# Reshaping a minibinder for MsrB, swap by swap

The target is peptide methionine sulfoxide reductase MsrB.

Target sequence: MNNDSVEELNQANDDESVHDQAMTEAEWRKELDPEQYHVLRERGTERAFTGKYWDLKDAGTYRCAACGEPLFSSETKYDSGSGWPSFYQPANTHSVKELADHSHGMIRTEVTCAKCDSHLGHVFPDGPPETGLRYCVNSASLDFEKQEEVDAE

Starting binder: NNESVEEAYERAVRQLEELKEEILKSLSPEQQEELREMVEVMKELLRKKKTAEDVRRLARNMLRYLRRYRENPYYGP

Here is the predicted structure of the unmutated complex.
């Protein structure tokens, strides 16, 4: 009885709407380069001072490298001294999710993209006074969109 | 505060080096290399600052991060 209902729903509206919103890991591997996949999908961590954005000062928007969702603004980026891009708050209240992480013998708060659940990094309560928070994020999880200087041609 | 940028830099470097040497004692060889490289980059960044206030501010953040690292190296992303 319940199986007939599930099959009817799956067949009734081919079904693009639900399944097509979620990419498979095989599709992510094809879309992302190996370092991006390792960090975004396998919760890897880039080595300090090796990423593209730890010392970037340009104005603009840091988007999810997987799905393009705006995650952080350059306006909240600060010099943490840690060798990773650091922000004291996300771009919007809905930009990221925060999840308990019990790995490595400590309790941390993992930060993921709210849209695609890709791993970004962690947030810590040792940030600057604006929020007291440090969103410590992998450059490999981000794609920077520089703010255009319209008259600069 | 009447501290010159050079005095602020020298003090910050001493603090970083002391904390690095303390932390190195508890690390694997791979982690030791990572910490040494991190501290060398930190010193280079401090050298580029133009005012004593900027040096003090960045060094405070660097030292705060290293004290977390001393507790557990997983205070990165």
């Amino acid at each position: 009885m319940n199986n007939d209902s599930v099959e009817e729903l799956n067949q009734a509206n081919d079904d693009e709407s639900v399944h097509d919103q979620a990419m498979t890991e095989a599709e992510w591997r094809k879309e992302l380069d190996p370092e991006q996949y390792h960090v975004l999908r396998e919760r890897g961590t880039e080595r300090a001072f090796t990423g593209k954005y730890w010392d970037l000062k340009d104005a603009g928007t840091y988007r999810c490298a997987a799905c393009g969702e705006p995650l952080f603004s350059s306006e909240t980026k600060y010099d943490s001294g840690s060798g990773w891009p650091s922000f004291y708050q996300p771009a919007n209240t809905h930009s990221v999710k925060e999840l308990a992480d019990h790995s490595h013998g400590m309790i941390r708060t993992e930060v993921t993209c709210a849209k695609c659940d890709s791993h970004l990094g962690h947030v810590f309560p040792d940030g600057p006074p604006e929020t007291g928070l440090r969103y410590c994020v992998n450059s490999a999880s981000l794609d920077f969109e520089k703010q255009e200087e319209v008259d600069a041609e | 505060n009447n501290e010159s940028v050079e005095e602020a830099y020298e003090r910050a470097v001493r603090q970083l080096e002391e904390l690095k040497e303390e932390i190195l004692k508890s690390l694997s060889p791979e982690q030791q290399e990572e910490l040494r490289e991190m501290v060398e980059v930190m010193k280079e960044l401090l050298r580029k600052k133009k005012t004593a206030e900027d040096v003090r501010r960045l060094a405070r953040n660097m030292l705060r991060y290293l004290r977390r690292y001393r507790e557990n190296p997983y205070y990165g992303p």

Every structure and binding outcome here comes from computation, not measurement.

## The binder's tail and helices

Round 1 makes the swap p.Gly76Ala in the binder's C-terminal loop, or tail, and ranks about the same. Glycine only skims the target, while alanine rests against target Trp84 and forms a backbone hydrogen bond to target Arg108. These contacts bring no clear gain, so the starting design remains the current lead.

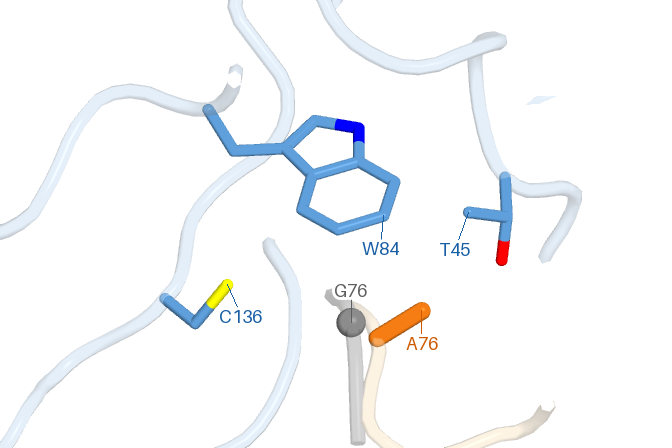
The p.Gly76Ala swap, with the old residue gray, the new one orange, and target Thr45, Trp84 and Cys136 blue. Each close-up shows one of several predicted models, with close polar atoms joined by dashes; the discussion ignores those that don't recur across predictions.

Round 2 pairs p.Glu37Phe in helix 2 with p.Asn61Tyr in helix 3, and the design ranks better. Position 37 trades a salt bridge with target Arg47 for packing against it. Where Asn61 only grazes target Asp79, Tyr61 hydrogen-bonds to it and lies against target Phe49, Trp54, Asp79 and Gly81. The rings plausibly bury more surface, though neither can take sole credit. Both carry forward.

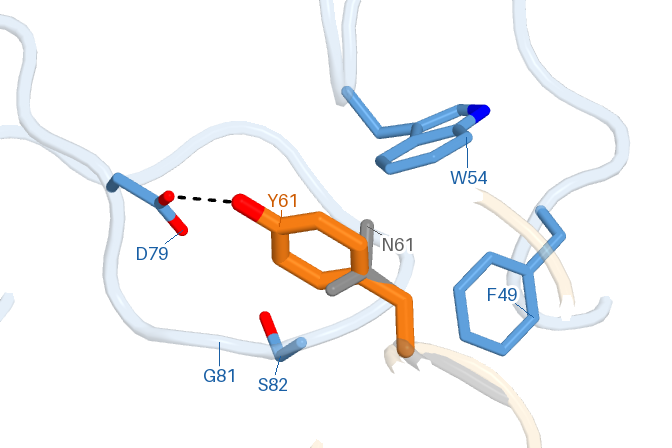
The p.Asn61Tyr swap beside target Phe49, Trp54 and Asp79, with the old binder laid onto the new pose.

With p.Tyr74Arg in the tail, round 3 ranks worse than the current lead. The backbone hydrogen bond to target Arg108 survives, but tyrosine's packing against target His104 and Met106 goes. Arginine leans on Arg108 instead, bringing positive charges together. Lost packing and repulsion probably both contribute.

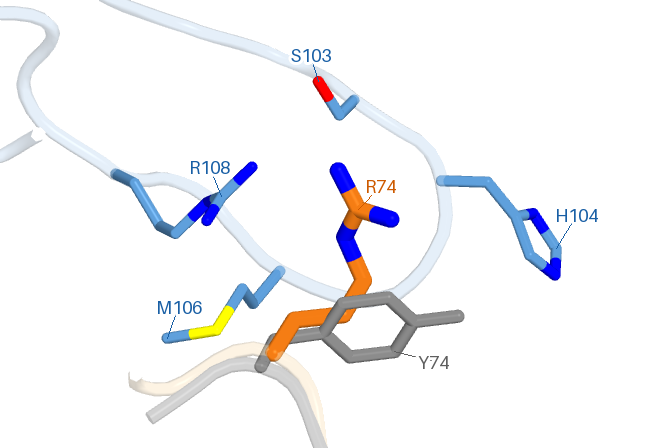
The p.Tyr74Arg swap near target His104, Met106 and Arg108.

Round 4 combines p.Phe37Met, p.Tyr65Met and p.Tyr74Ser, and also ranks worse. Met37 scarcely reaches target Arg47, which loses its salt bridge with binder Glu34 too. In helix 3, Met65 keeps contact with target Phe49 and Trp84 while exchanging Ala48 for Ser82. Little Ser74 gives up both tyrosine's packing and its backbone hydrogen bond. The cost may be spread across several sites.

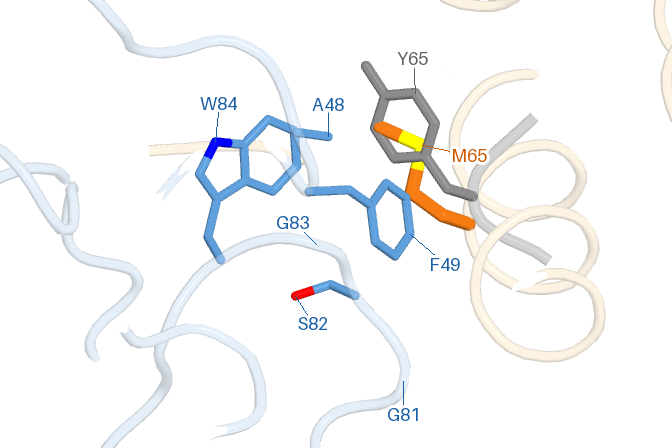
The p.Tyr65Met swap among target Ala48, Phe49, Ser82 and Trp84.

Round 5 brings p.Met42Asp, p.Arg64Gly and p.Arg68Tyr, and the result ranks far worse. In the current lead, Met42 sits against target Phe49, Arg64 meets target Gly81, and Arg68 hydrogen-bonds to the backbone of target Ser80. The variant cannot be placed reliably, so its contacts are unknown. A charge beside an aromatic ring and a helix-loosening glycine are both plausible liabilities.

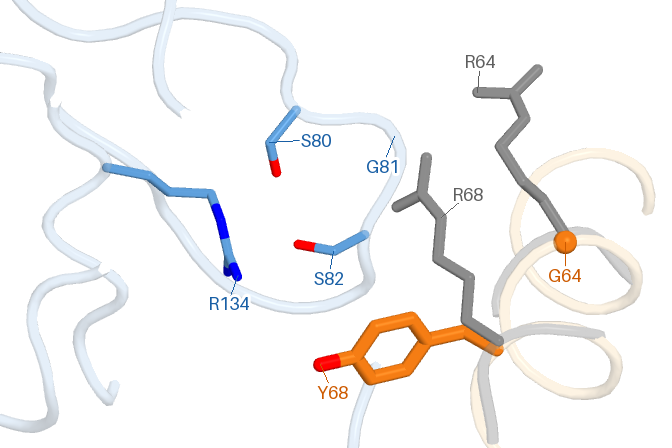
The p.Arg68Tyr and p.Arg64Gly swaps, laid onto the earlier pose near target Ser80, Gly81 and Arg134.

## The tip of the tail

Round 6 changes only the binder's terminal residue, with p.Pro77His, and ranks far worse. Proline nestles among target Thr45, Trp84, Cys136, Val137 and Asn138, with a backbone hydrogen bond to Thr45. Histidine keeps only the Thr45 and Trp84 packing, and its backbone bonds go to target Arg108 and His122. The binder shifts, and its Tyr61 loses the hydrogen bond to target Asp79. This pocket seems to suit proline's compact ring.

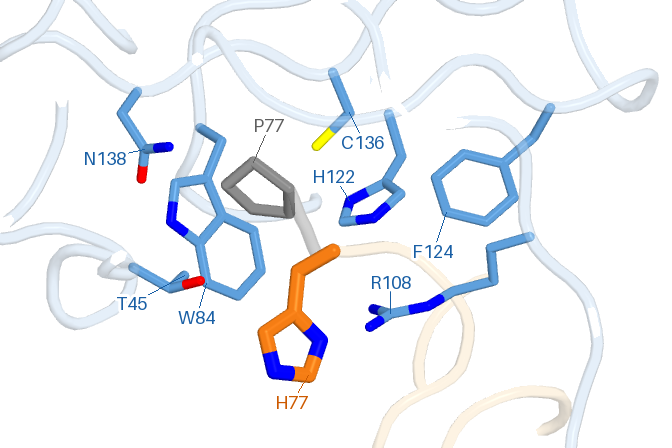
The p.Pro77His swap with target Thr45, Trp84, Arg108 and His122.

At the same spot, p.Pro77Arg in round 7 ranks far worse as well. No dependable bound arrangement emerges. A long, charged side chain is presumably hard to accommodate where proline fits snugly.

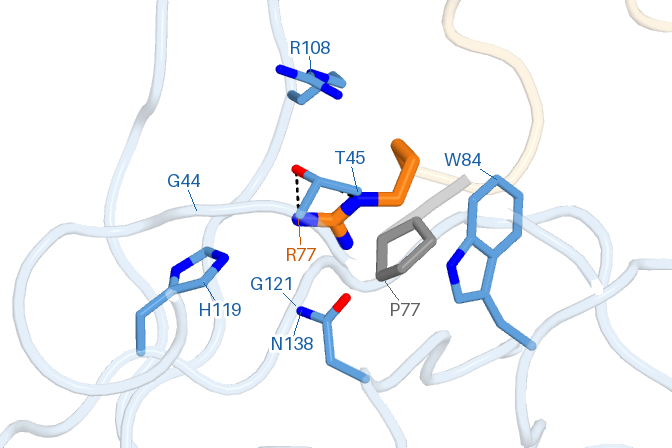
The p.Pro77Arg swap with target Thr45, Trp84, Arg108 and Asn138.

## Around target Phe49 and Asp79

Together, p.Tyr61Arg and p.Tyr74Asp rank far worse in round 8. Arginine might be expected to pair with target Asp79, yet it only brushes that residue and gives up tyrosine's packing and hydrogen bond. Asp74 finds no lasting contact, and neighboring binder Tyr75 loses its hold on target Arg134. Helix and tail both lose contacts, so the blame cannot be divided.

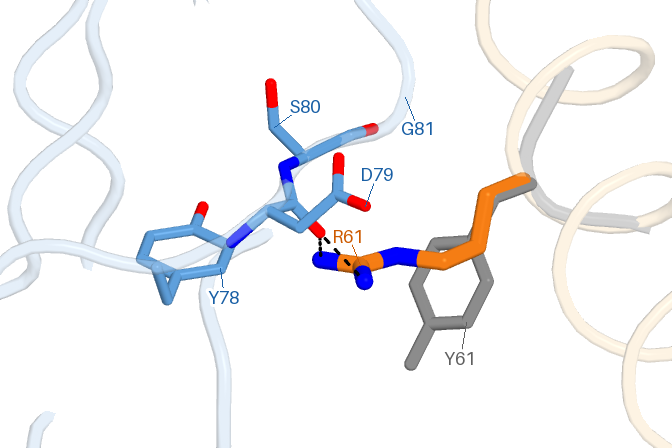
The p.Tyr61Arg swap near target Asp79 and Gly81, with the old binder laid onto the new pose.

Round 9 tries p.Val41Met in helix 2, which ranks better. Valine makes only glancing contact with target Thr50, whereas the longer, flexible methionine reaches target Phe49. The binder repositions: its Phe37 and Met38 also meet Phe49, and its Lys49 forms a salt bridge with target Asp79. Binder Leu45, Leu58 and Tyr61 lose some packing, but the new hydrophobic cluster apparently helps outweigh that. Met41 joins the current lead.

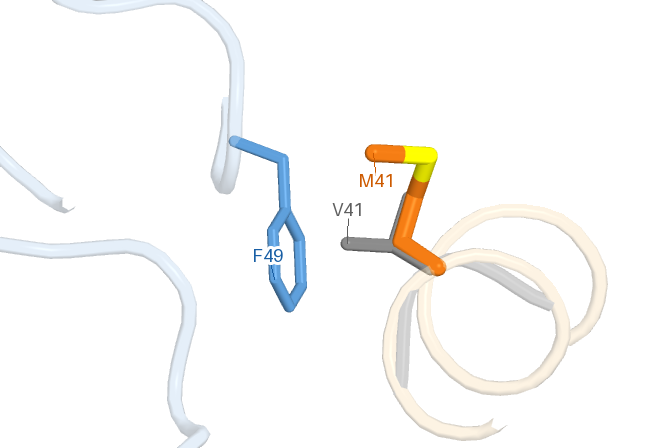
The p.Val41Met swap beside target Phe49, with the old binder laid onto the new pose.

In round 10, p.Glu34Gly, p.Leu58Tyr and p.Met62Asp rank far worse. The original residues supply a salt bridge to target Arg47, packing against target Asp79 and packing against target Gly81, respectively. The variant has no trustworthy placement, so explanations are tentative: glycine cannot form the bridge, tyrosine may crowd the surface, and aspartate may be costly to bury.

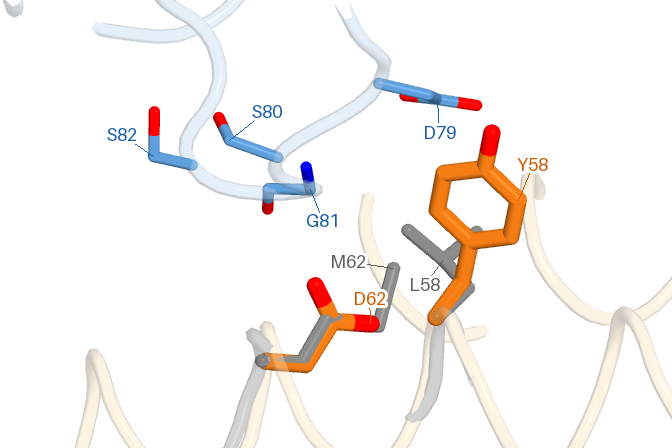
The p.Leu58Tyr and p.Met62Asp swaps, laid onto the earlier pose near target Asp79, Ser80 and Gly81.

Round 11 introduces p.Leu58Arg, p.Tyr65Leu and p.Pro77Asn, a combination that ranks far worse. Arg58 gains a salt bridge with target Asp79, and Asn77 hydrogen-bonds to target Asn138. However, Leu65 lacks tyrosine's contact with target Trp84, Asn77 lacks proline's packing against target Val137 and Asn138, and binder Phe37 and Met38 leave target Phe49. The added polar bonds seemingly cannot repay the lost packing.

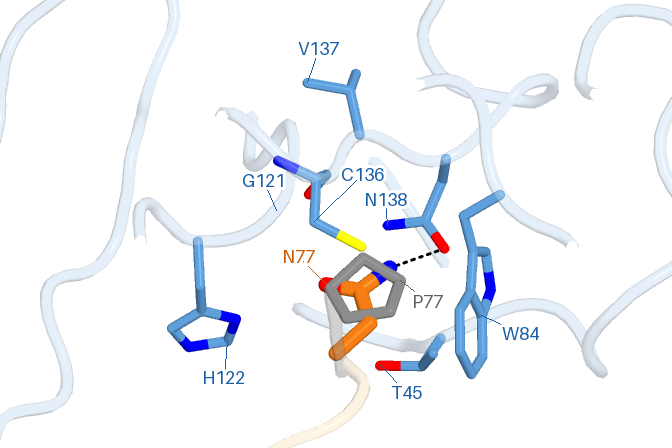
The p.Pro77Asn swap among target Thr45, Trp84, Cys136 and Asn138.

## Around target Arg108, Arg47 and Asp126

The tail swap p.Asn72Phe leaves the ranking essentially unchanged in round 12. Asparagine touches target Met106 and hydrogen-bonds to the backbone of target His104. Phenylalanine drops that bond but lies against both residues and target Arg108. With nearby polar contacts also reshuffled, this looks like an even trade, and Asn72 stays.

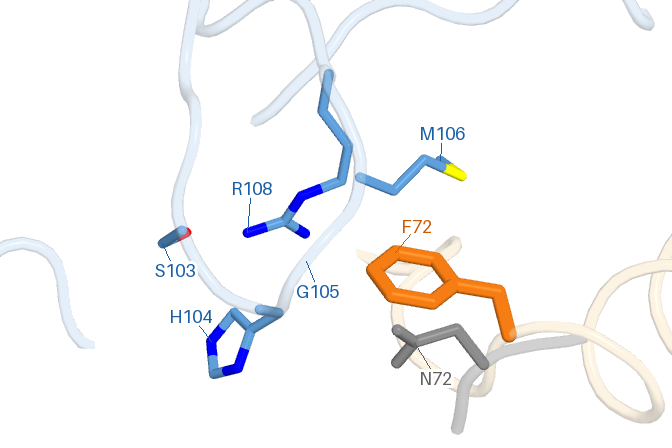
The p.Asn72Phe swap beside target His104, Met106 and Arg108.

Round 13, with p.Phe37Asp and p.Tyr74Gln, ranks worse. Aspartate replaces ring packing against target Arg47 and Phe49 with a backbone hydrogen bond to Arg47, and forms no salt bridge despite its charge. Gln74 touches target Met106 but lets go of target His104 and Arg108. The binder also moves, breaking the bridge from its Glu34 to Arg47. Losing either ring could explain the drop.

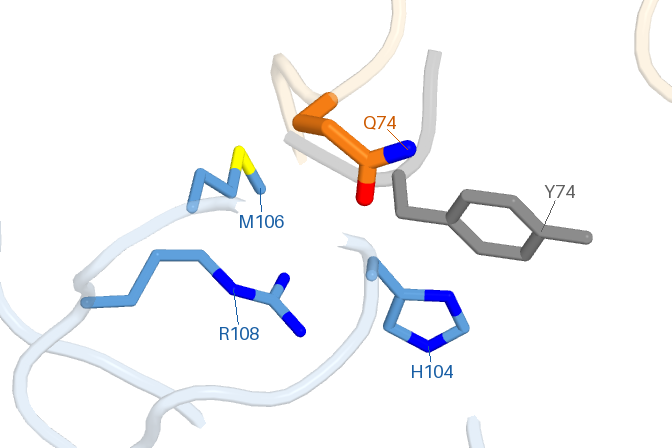
The p.Tyr74Gln swap near target His104, Met106 and Arg108.

Round 14 makes p.Phe37Met, p.Leu58Glu and p.Arg64Ser, and ranks far worse. In the current lead, these positions contact target Arg47 and Phe49, target Asp79, and target Asp126, respectively. The variant's position is too uncertain to read contacts from. Glutamate could repel Asp79, and serine may be too short to copy arginine's hydrogen bond to the Asp126 backbone.

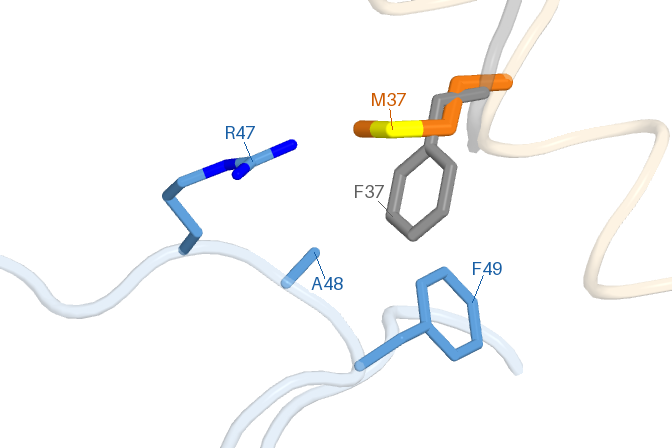
The p.Phe37Met swap with target Arg47, Ala48 and Phe49.

Back in the tail, p.Gly76Thr ranks better in round 15. Threonine retains the backbone hydrogen bond that glycine now makes to target Arg108 and adds packing against target Trp84. Alanine makes the same contacts in round 1 without a gain, so contacts alone do not explain this. Threonine's branched shape may fit more closely, or the intervening swaps may matter. Thr76 is kept.

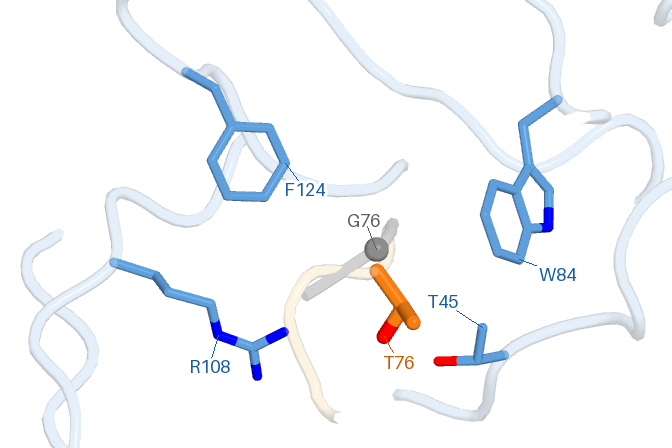
The p.Gly76Thr swap among target Thr45, Trp84, Arg108 and Phe124.

Round 16 combines p.Tyr61Ile, p.Met62Phe and p.Tyr75Arg, and the trio ranks better. Ile61 largely withdraws from the target, where tyrosine by now rests on Tyr78 and Ser80. Phe62 keeps methionine's contact with target Gly81 and also reaches target Phe49. Arg75 still lies against target Phe124 and replaces a hydrogen bond to target Asp126 with a salt bridge. Elsewhere, binder Glu33 gains a bridge to target Arg47, while binder Lys49 loses its own to target Asp79. The new ring and charge pairs may drive the gain, but no swap is isolated. All three carry forward.

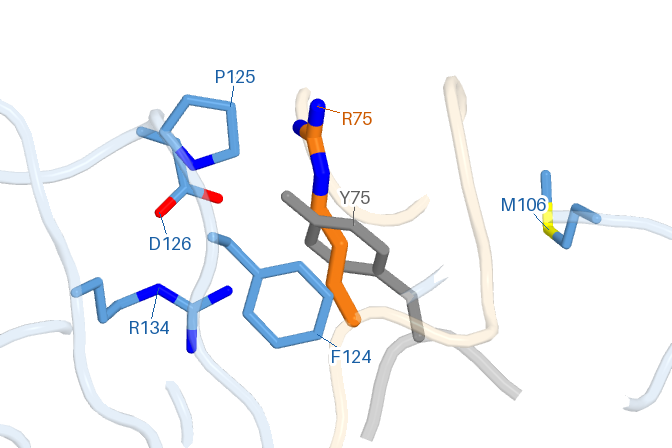
The p.Tyr75Arg swap near target Met106, Phe124 and Asp126.

With p.Glu33Leu, p.Glu34Tyr and p.Arg57His, round 17 ranks far worse. Both glutamates' salt bridges to target Arg47 vanish: Leu33 has no stable partner, and Tyr34 only grazes target Ala48. His57 loses arginine's faint contact with target Asp79, and binder Met38 and Met41 come away from target Phe49. The acidic pair may help hold helix 2 in place.

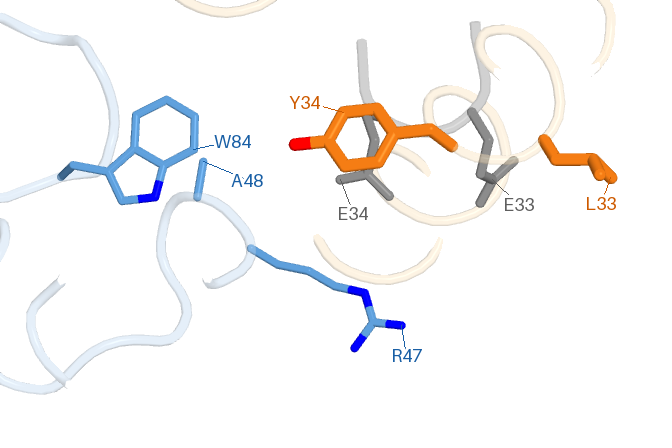
The p.Glu34Tyr and p.Glu33Leu swaps with target Arg47, Ala48 and Trp84.

## The whole interface

The best design comes from round 16 and ranks far better than the start, with a confidently predicted interface. It carries p.Glu37Phe, p.Val41Met, p.Asn61Ile, p.Met62Phe, p.Tyr75Arg and p.Gly76Thr.

Final binder: NNESVEEAYERAVRQLEELKEEILKSLSPEQQEELRFMVEMMKELLRKKKTAEDVRRLARIFLRYLRRYRENPYRTP

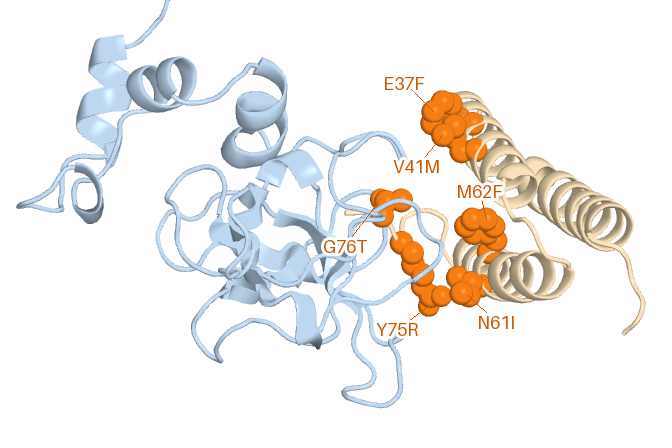
The final complex, with the target pale blue, the binder pale orange and side chains that differ from the start as orange spheres.

On the helices, the predictions favor hydrophobic side chains around target Phe49, supplied by binder Met38, Met41, Met42, Leu45 and Phe62. Of these, only Met41 has its benefit isolated. Nearby, target Arg47 is met by acidic residues at binder positions 33 and 34 and a ring at 37, while binder Tyr65 covers target Gly81 and Ser82.

In the tail, they favor Tyr74 against target His104, Met106 and Arg108, a positive Arg75 beside target Asp126, Thr76 against target Trp84, and compact Pro77 in the pocket around target Cys136.

The predictions argue most directly against histidine or arginine at binder position 77 and arginine at 74. More tentatively, since those swaps come in groups, they disfavor aspartate at hydrophobic contact sites, glycine within the helices, and removal of the glutamates facing target Arg47.